# Reading a nanobody interface on a Shewanella DUF2835 protein

The nanobody covers a mixed surface on its target, a DUF2835 domain-containing protein from Shewanella. Several strands supply hydrophobic side chains and exposed backbone, a helix adds an arginine and a tyrosine, and a glycine-rich loop offers hydrogen bonds.

Target sequence: MEFYFSLRVSYDDFLPYYQGTVSKVLVKDAQGRELLINGRYFRPFVNSLGVNGNFKLSLDGQGNFVLLELV

Starting nanobody: DVQLVESGGGLVQPGGSLRLSCAASGFTFSSYAMGWFRQAPGKEREFIGAISSNGDVQFYAVSEWGRFTISRDNSKNTLYLQMNSLRPEDTAVYYCAATRRGRVYRESKYDYWGQGTLVTVSS

Predicted complex (target, then binder):
């Protein structure tokens, strides 16, 4: 099960997820459906500008995280 | 025997809140994604949202539904739906369902269904 979305979050806006004060990131796919995803999955993509890019999220049949990729 | 039993429905005034529960038995609850659906009189059943088996991903059908929150407690085999700021349009029978076949927004992918709990929002 795959979802495509864009995320544009500055470093300062992402800090709460990194510091553990907020655990989930809200994303919206091209169909307008909202997903709340544990923020830890975005850690590999954090840089000094924050988290910015177009992403593909892959989930298994139980809805669990499999892979997050920049596309 | 697999059972899903919804509870917590009832009559509530506009602007009010309800918390629905779905008690599961007869299967390994922690191995299934769980979904909430509703059906208003004369309408097709519609997807409200779902939650992954481990709870790390929550799915919601339409963004204006930010009034609803899905959660689960795998230690109690229970699924929850918190509904806030209720409106007359939310009047429906609410169903919980279980799947492990992906595409959690598609009702045809759900293996097990509850019988539903009625929510009436009326002054």
């Amino acid at each position: 099960m795959e979802f495509y979305f864009s995320l544009r979050v500055s470093y300062d806006d992402f800090l709460p997820y990194y510091q553990g004060t907020v655990s989930k990131v809200l994303v919206k796919d091209a169909q307008g459906r909202e997903l709340l995803i544990n923020g830890r999955y975005f850690r590999p993509f954090v840089n000094s500008l924050g988290v910015n890019g177009n992403f593909k999220l892959s989930l298994d049949g139980q809805g669990n995280f499999v892979l997050l990729e920049l596309v | 025997d697999v059972q899903l039993v919804e509870s917590g429905g009832g009559l509530v005034q506009p602007g009010g809140s309800l918390r629905l529960s779905c008690a599961a038995s007869g299967f390994t609850f922690s191995s299934y994604a769980m979904g909430w659906f509703r059906q208003a009189p004369g309408k097709e059943r519609e997807f409200i949202g779902a939650i992954s088996s481990n709870g790390d991903v929550q799915f919601y059908a339409v963004s204006e539904w930010g009034r609803f929150t899905i959660s689960r407690d795998n230690s109690k085999n229970t699924l929850y739906l918190q509904m806030n700021s209720l409106r007359p349009e939310d009047t429906a029978v609410y169903y919980c369902a279980a799947t492990r076949r992906g595409r959690v927004y598609r009702e045809s992918k759900y293996d097990y269904w509850g019988q539903g709990t009625l929510v009436t929002v009326s002054s």

Numbering is sequential along each chain and follows no antibody scheme. The binder's CDR2 runs along the target strand from Glu34 to Asn38, and all three CDRs meet the target loop from Gly61 to Asn64. Structures and outcomes are computed rather than measured, with each effect drawn from a comparison of predicted interfaces. Each trial modifies the baseline, the best design so far.

## Trial 1: p.Ser31Thr/p.Ser53Asn

Binder Ser31 hydrogen-bonds to target Gln62, and binder Ser53 to target Gln62 and Asn64. Computed binding goes down sharply. No reliable pose emerges, and the two effects cannot be separated.

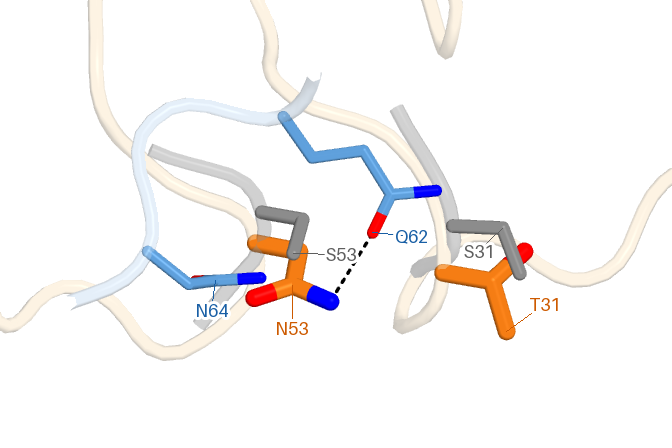
The p.Ser31Thr/p.Ser53Asn substitutions, with old side chains gray, new ones orange, and target Gln62 and Asn64 blue. Throughout, dashed lines are the polar contacts of just the one model drawn; the description keeps to bonds found in a majority of the models.

## Trial 2: p.Ser53Lys

Binder Ser53, which also packs against target Gln62, now changes alone. Lysine is predicted to impair binding severely. The nanobody cannot be placed confidently, suggesting that this site needs a small hydrogen-bonding side chain.

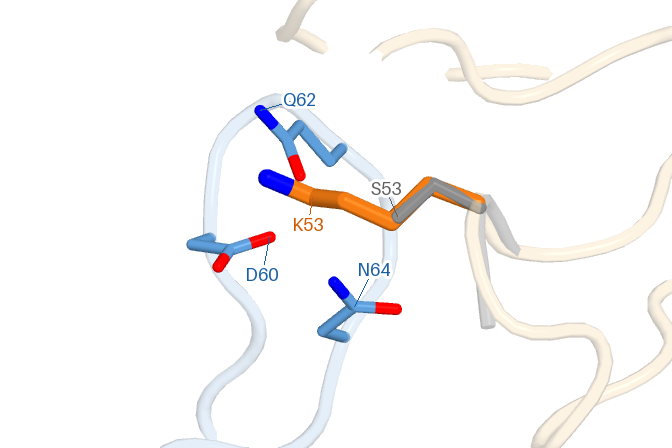
The p.Ser53Lys variant overlaid on the baseline pose, with target Asp60, Gln62 and Asn64.

## Trial 3: p.Ser53Asp/p.Asp56Leu

Binder Ser53 holds the target loop, while binder Asp56 forms a salt bridge with target Arg40 and hydrogen bonds with target Asn38 and Tyr41. The variant is far inferior by the score. Its pose is uncertain, plausibly because two polar anchors change together.

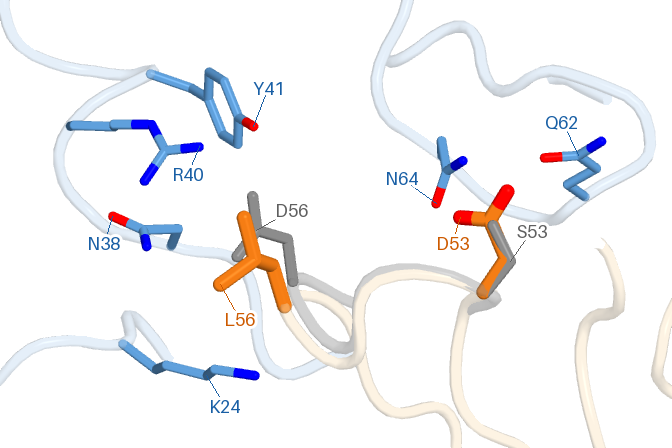
The p.Ser53Asp/p.Asp56Leu variant overlaid on the baseline pose, with target Arg40, Tyr41, Gln62 and Asn64.

## Trial 4: p.Val57Thr/p.Phe59Val

Binder Val57 touches target Leu59, and binder Phe59 nestles among target Met1, Phe3, Leu35 and Leu59. Predicted binding is greatly reduced. No dependable pose results. Adding a hydroxyl and removing a ring probably leaves this hydrophobic patch poorly covered.

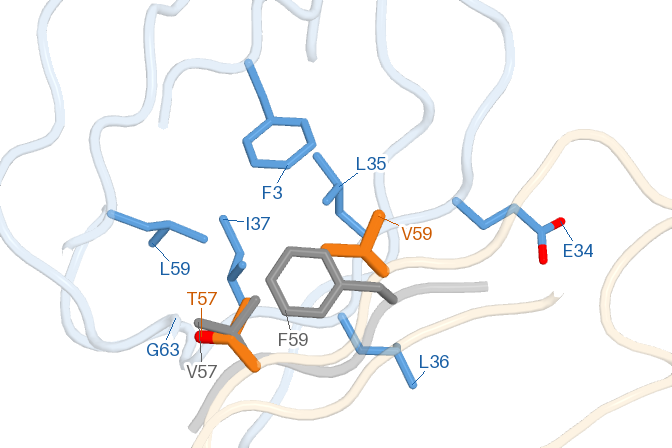
The p.Val57Thr/p.Phe59Val substitutions beside target Phe3, Leu35 and Leu59.

## Trial 5: p.Arg100Met/p.Tyr105Pro

In the binder's CDR3, Arg100 grazes target Gly61 and Gln62, while Tyr105 rests on target Arg33. The pair is predicted to destabilize the complex greatly. Placement becomes unreliable, perhaps because proline removes the aromatic ring and constrains the backbone.

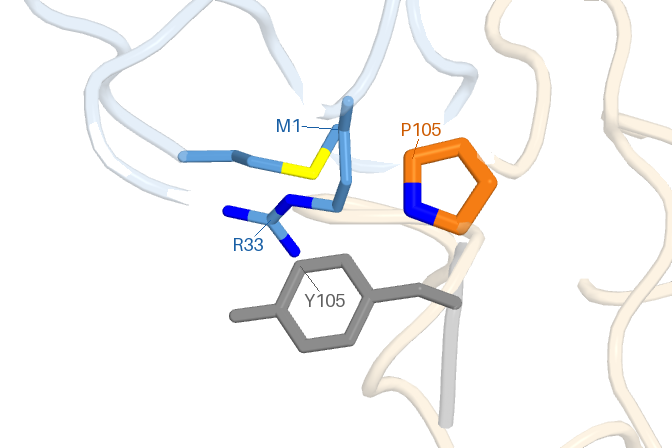
The p.Tyr105Pro substitution overlaid on the baseline pose, with target Met1 and Arg33.

## Trial 6: p.Asp56Leu/p.Arg100Gln/p.Val104Pro

On the binder, Asp56 pairs with target Arg40, Arg100 skims the target loop, and Val104 touches target Met1. Computed binding drops steeply. There is no trustworthy pose to inspect, though losing the acidic side chain is a plausible cause.

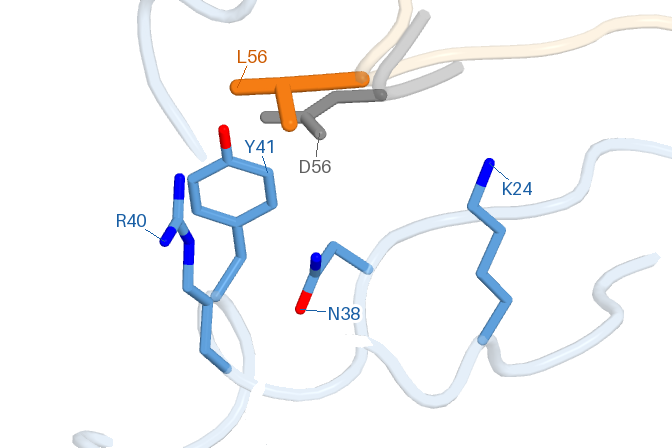
The p.Asp56Leu substitution near target Asn38, Arg40 and Tyr41.

## Trial 7: p.Arg100Asn

Binder Arg100 makes only glancing contact with target Gly61 and Gln62. Predicted binding is essentially unchanged. Asparagine brushes the same residues, so the positive charge seems dispensable. The starting design remains the baseline.

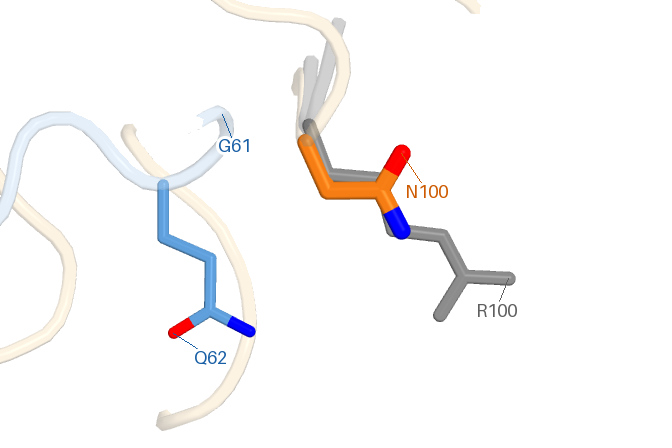
The p.Arg100Asn substitution beside target Gly61 and Gln62.

## Trial 8: p.Ala33Gln/p.Ser53Asn/p.Asn54Ser

Binder Ala33 lies against target Gln62, binder Asn54 against target Asn64, and binder Ser53 bonds to both. By the score, this combination is much inferior. Its pose is unresolved, and larger side chains at binder positions 33 and 53 may crowd the target loop.

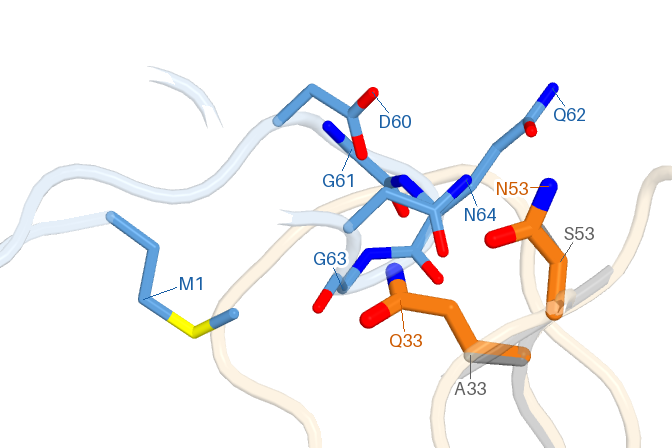
The p.Ala33Gln/p.Ser53Asn substitutions overlaid on the baseline pose, with target Gln62, Gly63 and Asn64.

## Trial 9: p.Asp56Phe/p.Gln58Glu

Binder Asp56 engages the target helix, and binder Gln58 meets target Leu36 through packing and a backbone hydrogen bond. Predicted binding is strongly reduced. No convincing pose appears. Phenylalanine cannot keep the salt bridge, which may be enough to explain the loss.

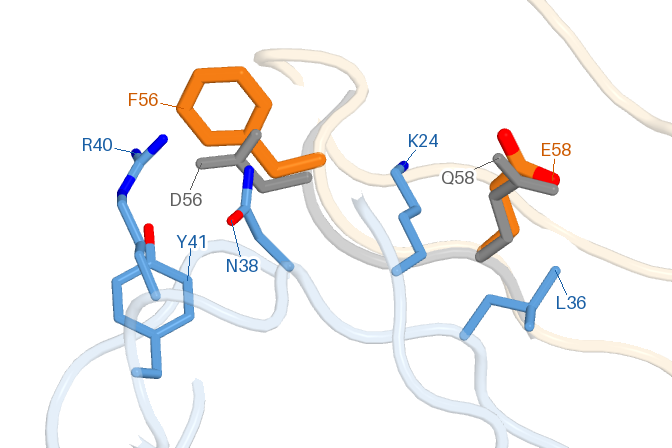
The p.Asp56Phe/p.Gln58Glu variant overlaid on the baseline pose, with target Lys24, Leu36 and Arg40.

## Trial 10: p.Val57Ile

Binder Val57 sits against target Leu59. The substitution is predicted to improve binding and joins the baseline. Isoleucine keeps the same partner, and its extra carbon probably fills the hydrophobic space better while preserving the beta-branched shape that suits a strand.

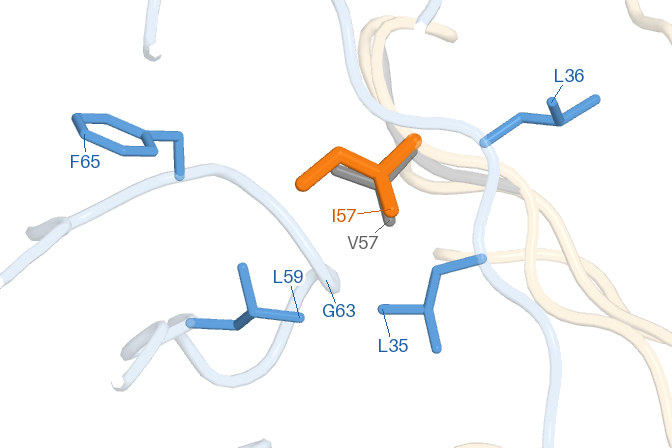
The p.Val57Ile substitution among target Leu35, Leu59 and Phe65.

## Trial 11: p.Ser31Thr/p.Gln58Val

Binder Ser31 has a backbone hydrogen bond to target Gln62, and binder Gln58 lies along target Leu36. Computed binding goes up, and both substitutions carry forward.

Both positions retain their hydrogen bonds, and binder Val58 now packs against target Lys24 as well as Leu36. That packing may explain the gain, although neither substitution is tested alone.

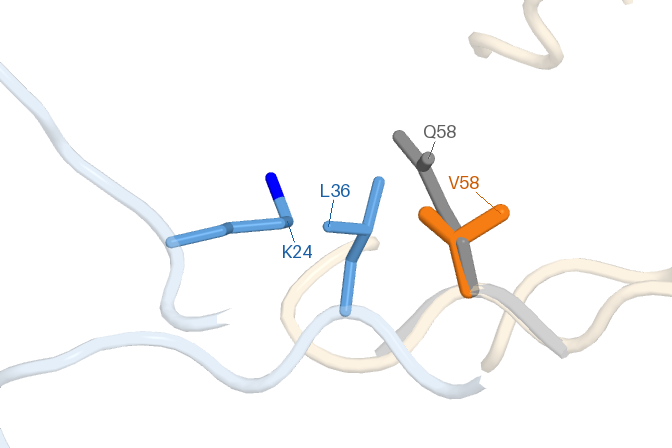
The p.Gln58Val substitution beside target Lys24 and Leu36.

## Trial 12: p.Thr31Ser/p.Arg100Gly/p.Val104Ile

On the binder, Thr31 bonds to target Gln62, Arg100 grazes the same loop, and Val104 touches target Met1. The result is far inferior by the score.

Binder Gly100 gains a backbone hydrogen bond to target Gln62, but Ser31 and Ile104 scarcely reach the target. Binder Ser53 loses a hydrogen bond to target Gln62, and binder Asn54 and Phe59 lose packing on target Asn64 and Met1, respectively. The disturbance seems to spread into CDR2.

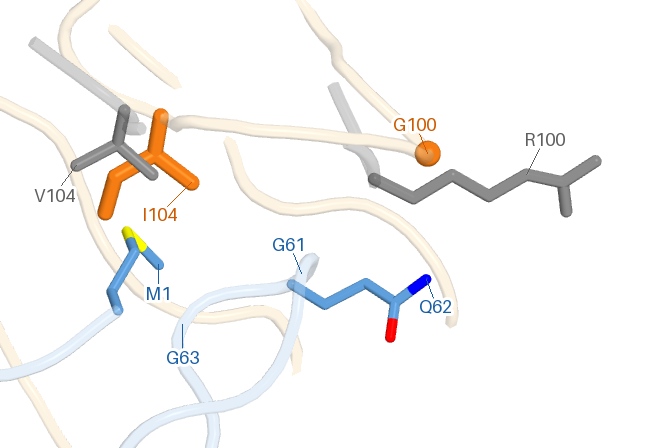
The p.Arg100Gly/p.Val104Ile substitutions near target Met1, Gly61 and Gln62.

## Trial 13: p.Asn54Trp/p.Asp56Trp

Binder Asn54 contacts target Asn64, while binder Asp56 bonds to target Asn38, Arg40 and Tyr41. The tryptophans are predicted to destabilize the complex severely. The pose is uncertain, and bulky rings probably fit these polar sites poorly.

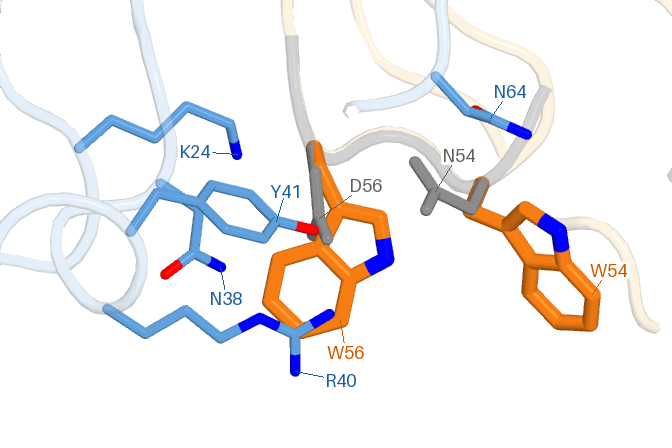
The p.Asn54Trp/p.Asp56Trp variant overlaid on the baseline pose, with target Arg40, Tyr41 and Asn64.

## Trial 14: p.Ile57Trp/p.Thr99Ser/p.Gly102Leu

Binder Ile57 touches target Leu59. Binder Thr99 skims target Gly61, whose backbone bonds to binder Gly102. Computed binding falls a long way, leaving no credible pose. Tryptophan may overfill its site, or leucine may disfavor a backbone shape that glycine allows.

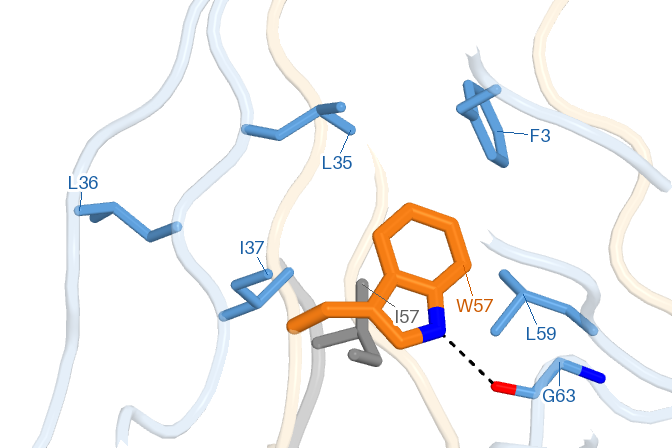
The p.Ile57Trp substitution among target Phe3, Leu35, Ile37 and Leu59.

## Trial 15: p.Asp56Gln/p.Gly102Val/p.Val104Glu

Binder Asp56, Gly102 and Val104 contact target Arg40, Gly61 and Met1, respectively. Together the substitutions are predicted to impair binding greatly. Without a reliable pose, the candidate causes are a lost salt bridge, a strained CDR3 and a charge beside methionine.

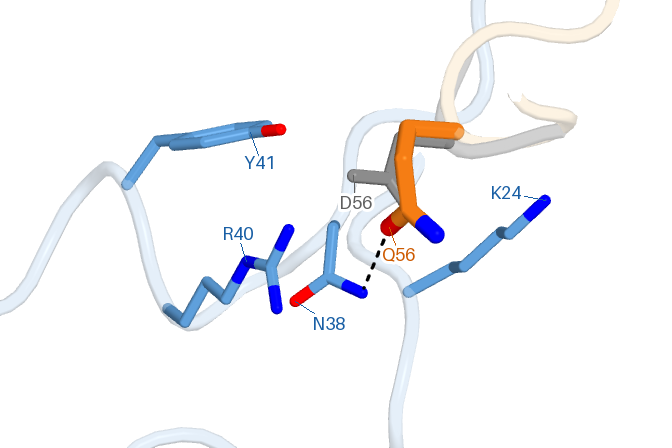
The p.Asp56Gln substitution near target Asn38, Arg40 and Tyr41.

## Trial 16: p.Thr31Gln/p.Arg101Leu

Binder Thr31 and Arg101 make backbone hydrogen bonds with target Gln62 and Gly61, respectively. Predicted binding is sharply reduced.

Binder Gln31 keeps its bond, but binder Leu101 does not. Binder Ser53 also loses packing and a hydrogen bond with target Gln62, and binder Val104 slips off target Met1. The binder's loops probably shift, though either substitution could be responsible.

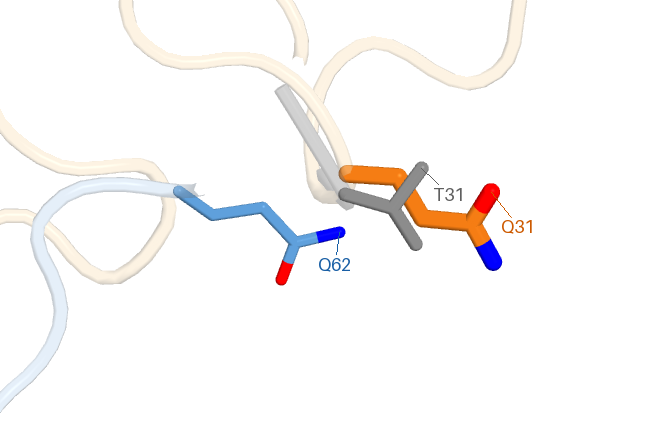
The p.Thr31Gln substitution beside target Gln62.

## Trial 17: p.Ser30Arg/p.Gly55Ile/p.Val58Glu

On the binder, Ser30 brushes target Gln62, Gly55 has a backbone hydrogen bond to target Lys24, and Val58 packs against target Lys24 and Leu36. This variant is superior by the score and becomes the baseline.

Binder Arg30 and Ile55 repeat the old contacts, while binder Glu58 keeps valine's and adds a salt bridge to target Lys24. In the binder's framework, Val62 gains contact with target Gly32 and Trp65 with target Leu26 and Glu34, although Tyr60 stops packing on target Leu36. The charge pair is an attractive explanation, but it is not isolated.

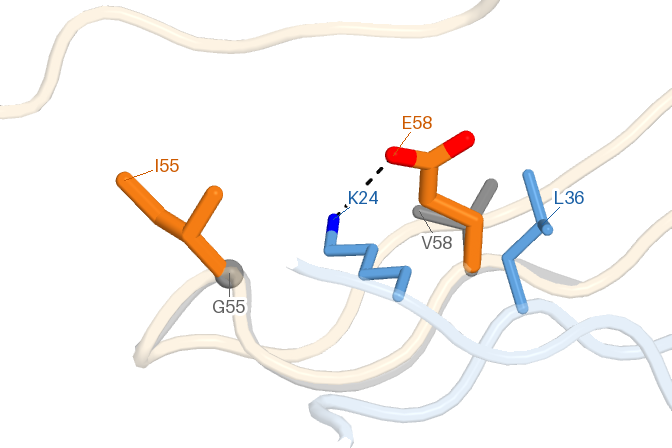
The p.Gly55Ile/p.Val58Glu substitutions beside target Lys24 and Leu36.

## Trial 18: p.Asn54Asp/p.Asp56Ser

Binder Asn54 contacts target Asn64, and binder Asp56 links target Asn38, Arg40 and Tyr41. Computed binding goes down steeply.

Binder Asp54 preserves the old contacts. Binder Ser56 keeps only the backbone bond to target Asn38 and packing on target Tyr41, and binder Ser53 loses packing on target Gln62. The missing salt bridge and side-chain hydrogen bonds are the likely cause, and a nearby acid apparently cannot compensate.

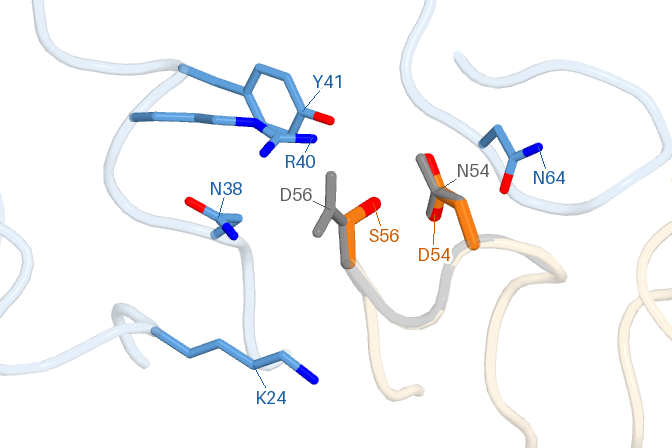
The p.Asn54Asp/p.Asp56Ser substitutions near target Asn38, Arg40, Tyr41 and Asn64.

## Trial 19: p.Ser52Arg/p.Arg101Lys/p.Tyr105Phe

On the binder, Ser52 sits against target Gly63, Arg101 bonds to target Gly61, and Tyr105 touches target Phe3 and Arg33. The set is predicted to destabilize the complex greatly. No firm pose emerges. Arginine in serine's small space is the most drastic change, but the conservative ones may also contribute.

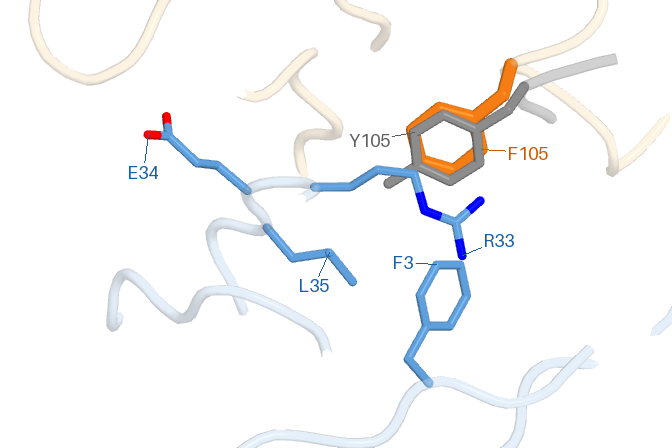
The p.Tyr105Phe substitution beside target Phe3 and Arg33.

## What this target wants from a binder

The best design comes from trial 17 and is far superior to the start by the score. It carries p.Ser30Arg/p.Ser31Thr/p.Gly55Ile/p.Val57Ile/p.Gln58Glu, and its interface is predicted with confidence.

Final nanobody: DVQLVESGGGLVQPGGSLRLSCAASGFTFRTYAMGWFRQAPGKEREFIGAISSNIDIEFYAVSEWGRFTISRDNSKNTLYLQMNSLRPEDTAVYYCAATRRGRVYRESKYDYWGQGTLVTVSS

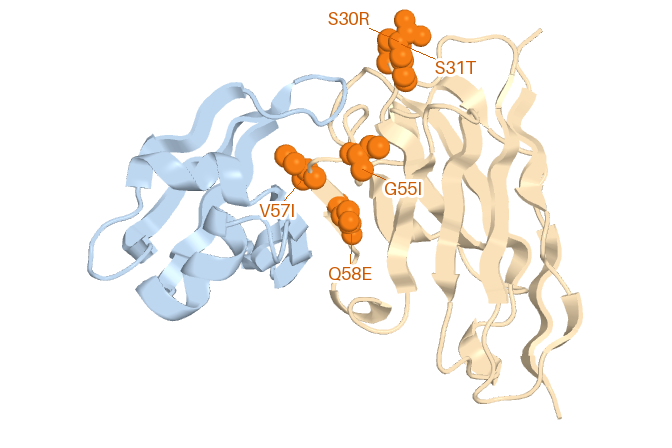
The final complex, with the target pale blue, the binder pale orange, and side chains that differ from the start as orange spheres.

The predictions favor a CDR2 that pairs with the target's strand backbone and matches each neighboring patch. Binder Ser53 supplies a small polar side chain for target Gln62 and Asn64, and binder Asp56 a short acid for target Arg40 and Tyr41. Binder Ile57 and Phe59 cover the hydrophobic patch around target Leu59, with isoleucine the only gain shown by a lone substitution. At binder position 58, valine and glutamate both reach target Lys24 in improved designs, and glutamate also complements its charge.

In CDR3, the predictions favor keeping the backbone bonds from binder Arg101 and Gly102 to target Gly61, along with the packing of binder Val104 and Tyr105. Binder position 100 tolerates asparagine.

They disfavor enlarging binder Ser53 and, in every combination tried, replacing binder Asp56. Shrinking binder Phe59, putting a polar or very bulky residue at binder position 57, replacing binder Gly102 and adding proline to CDR3 also look unfavorable, although these cautions rest on trials with several substitutions at once.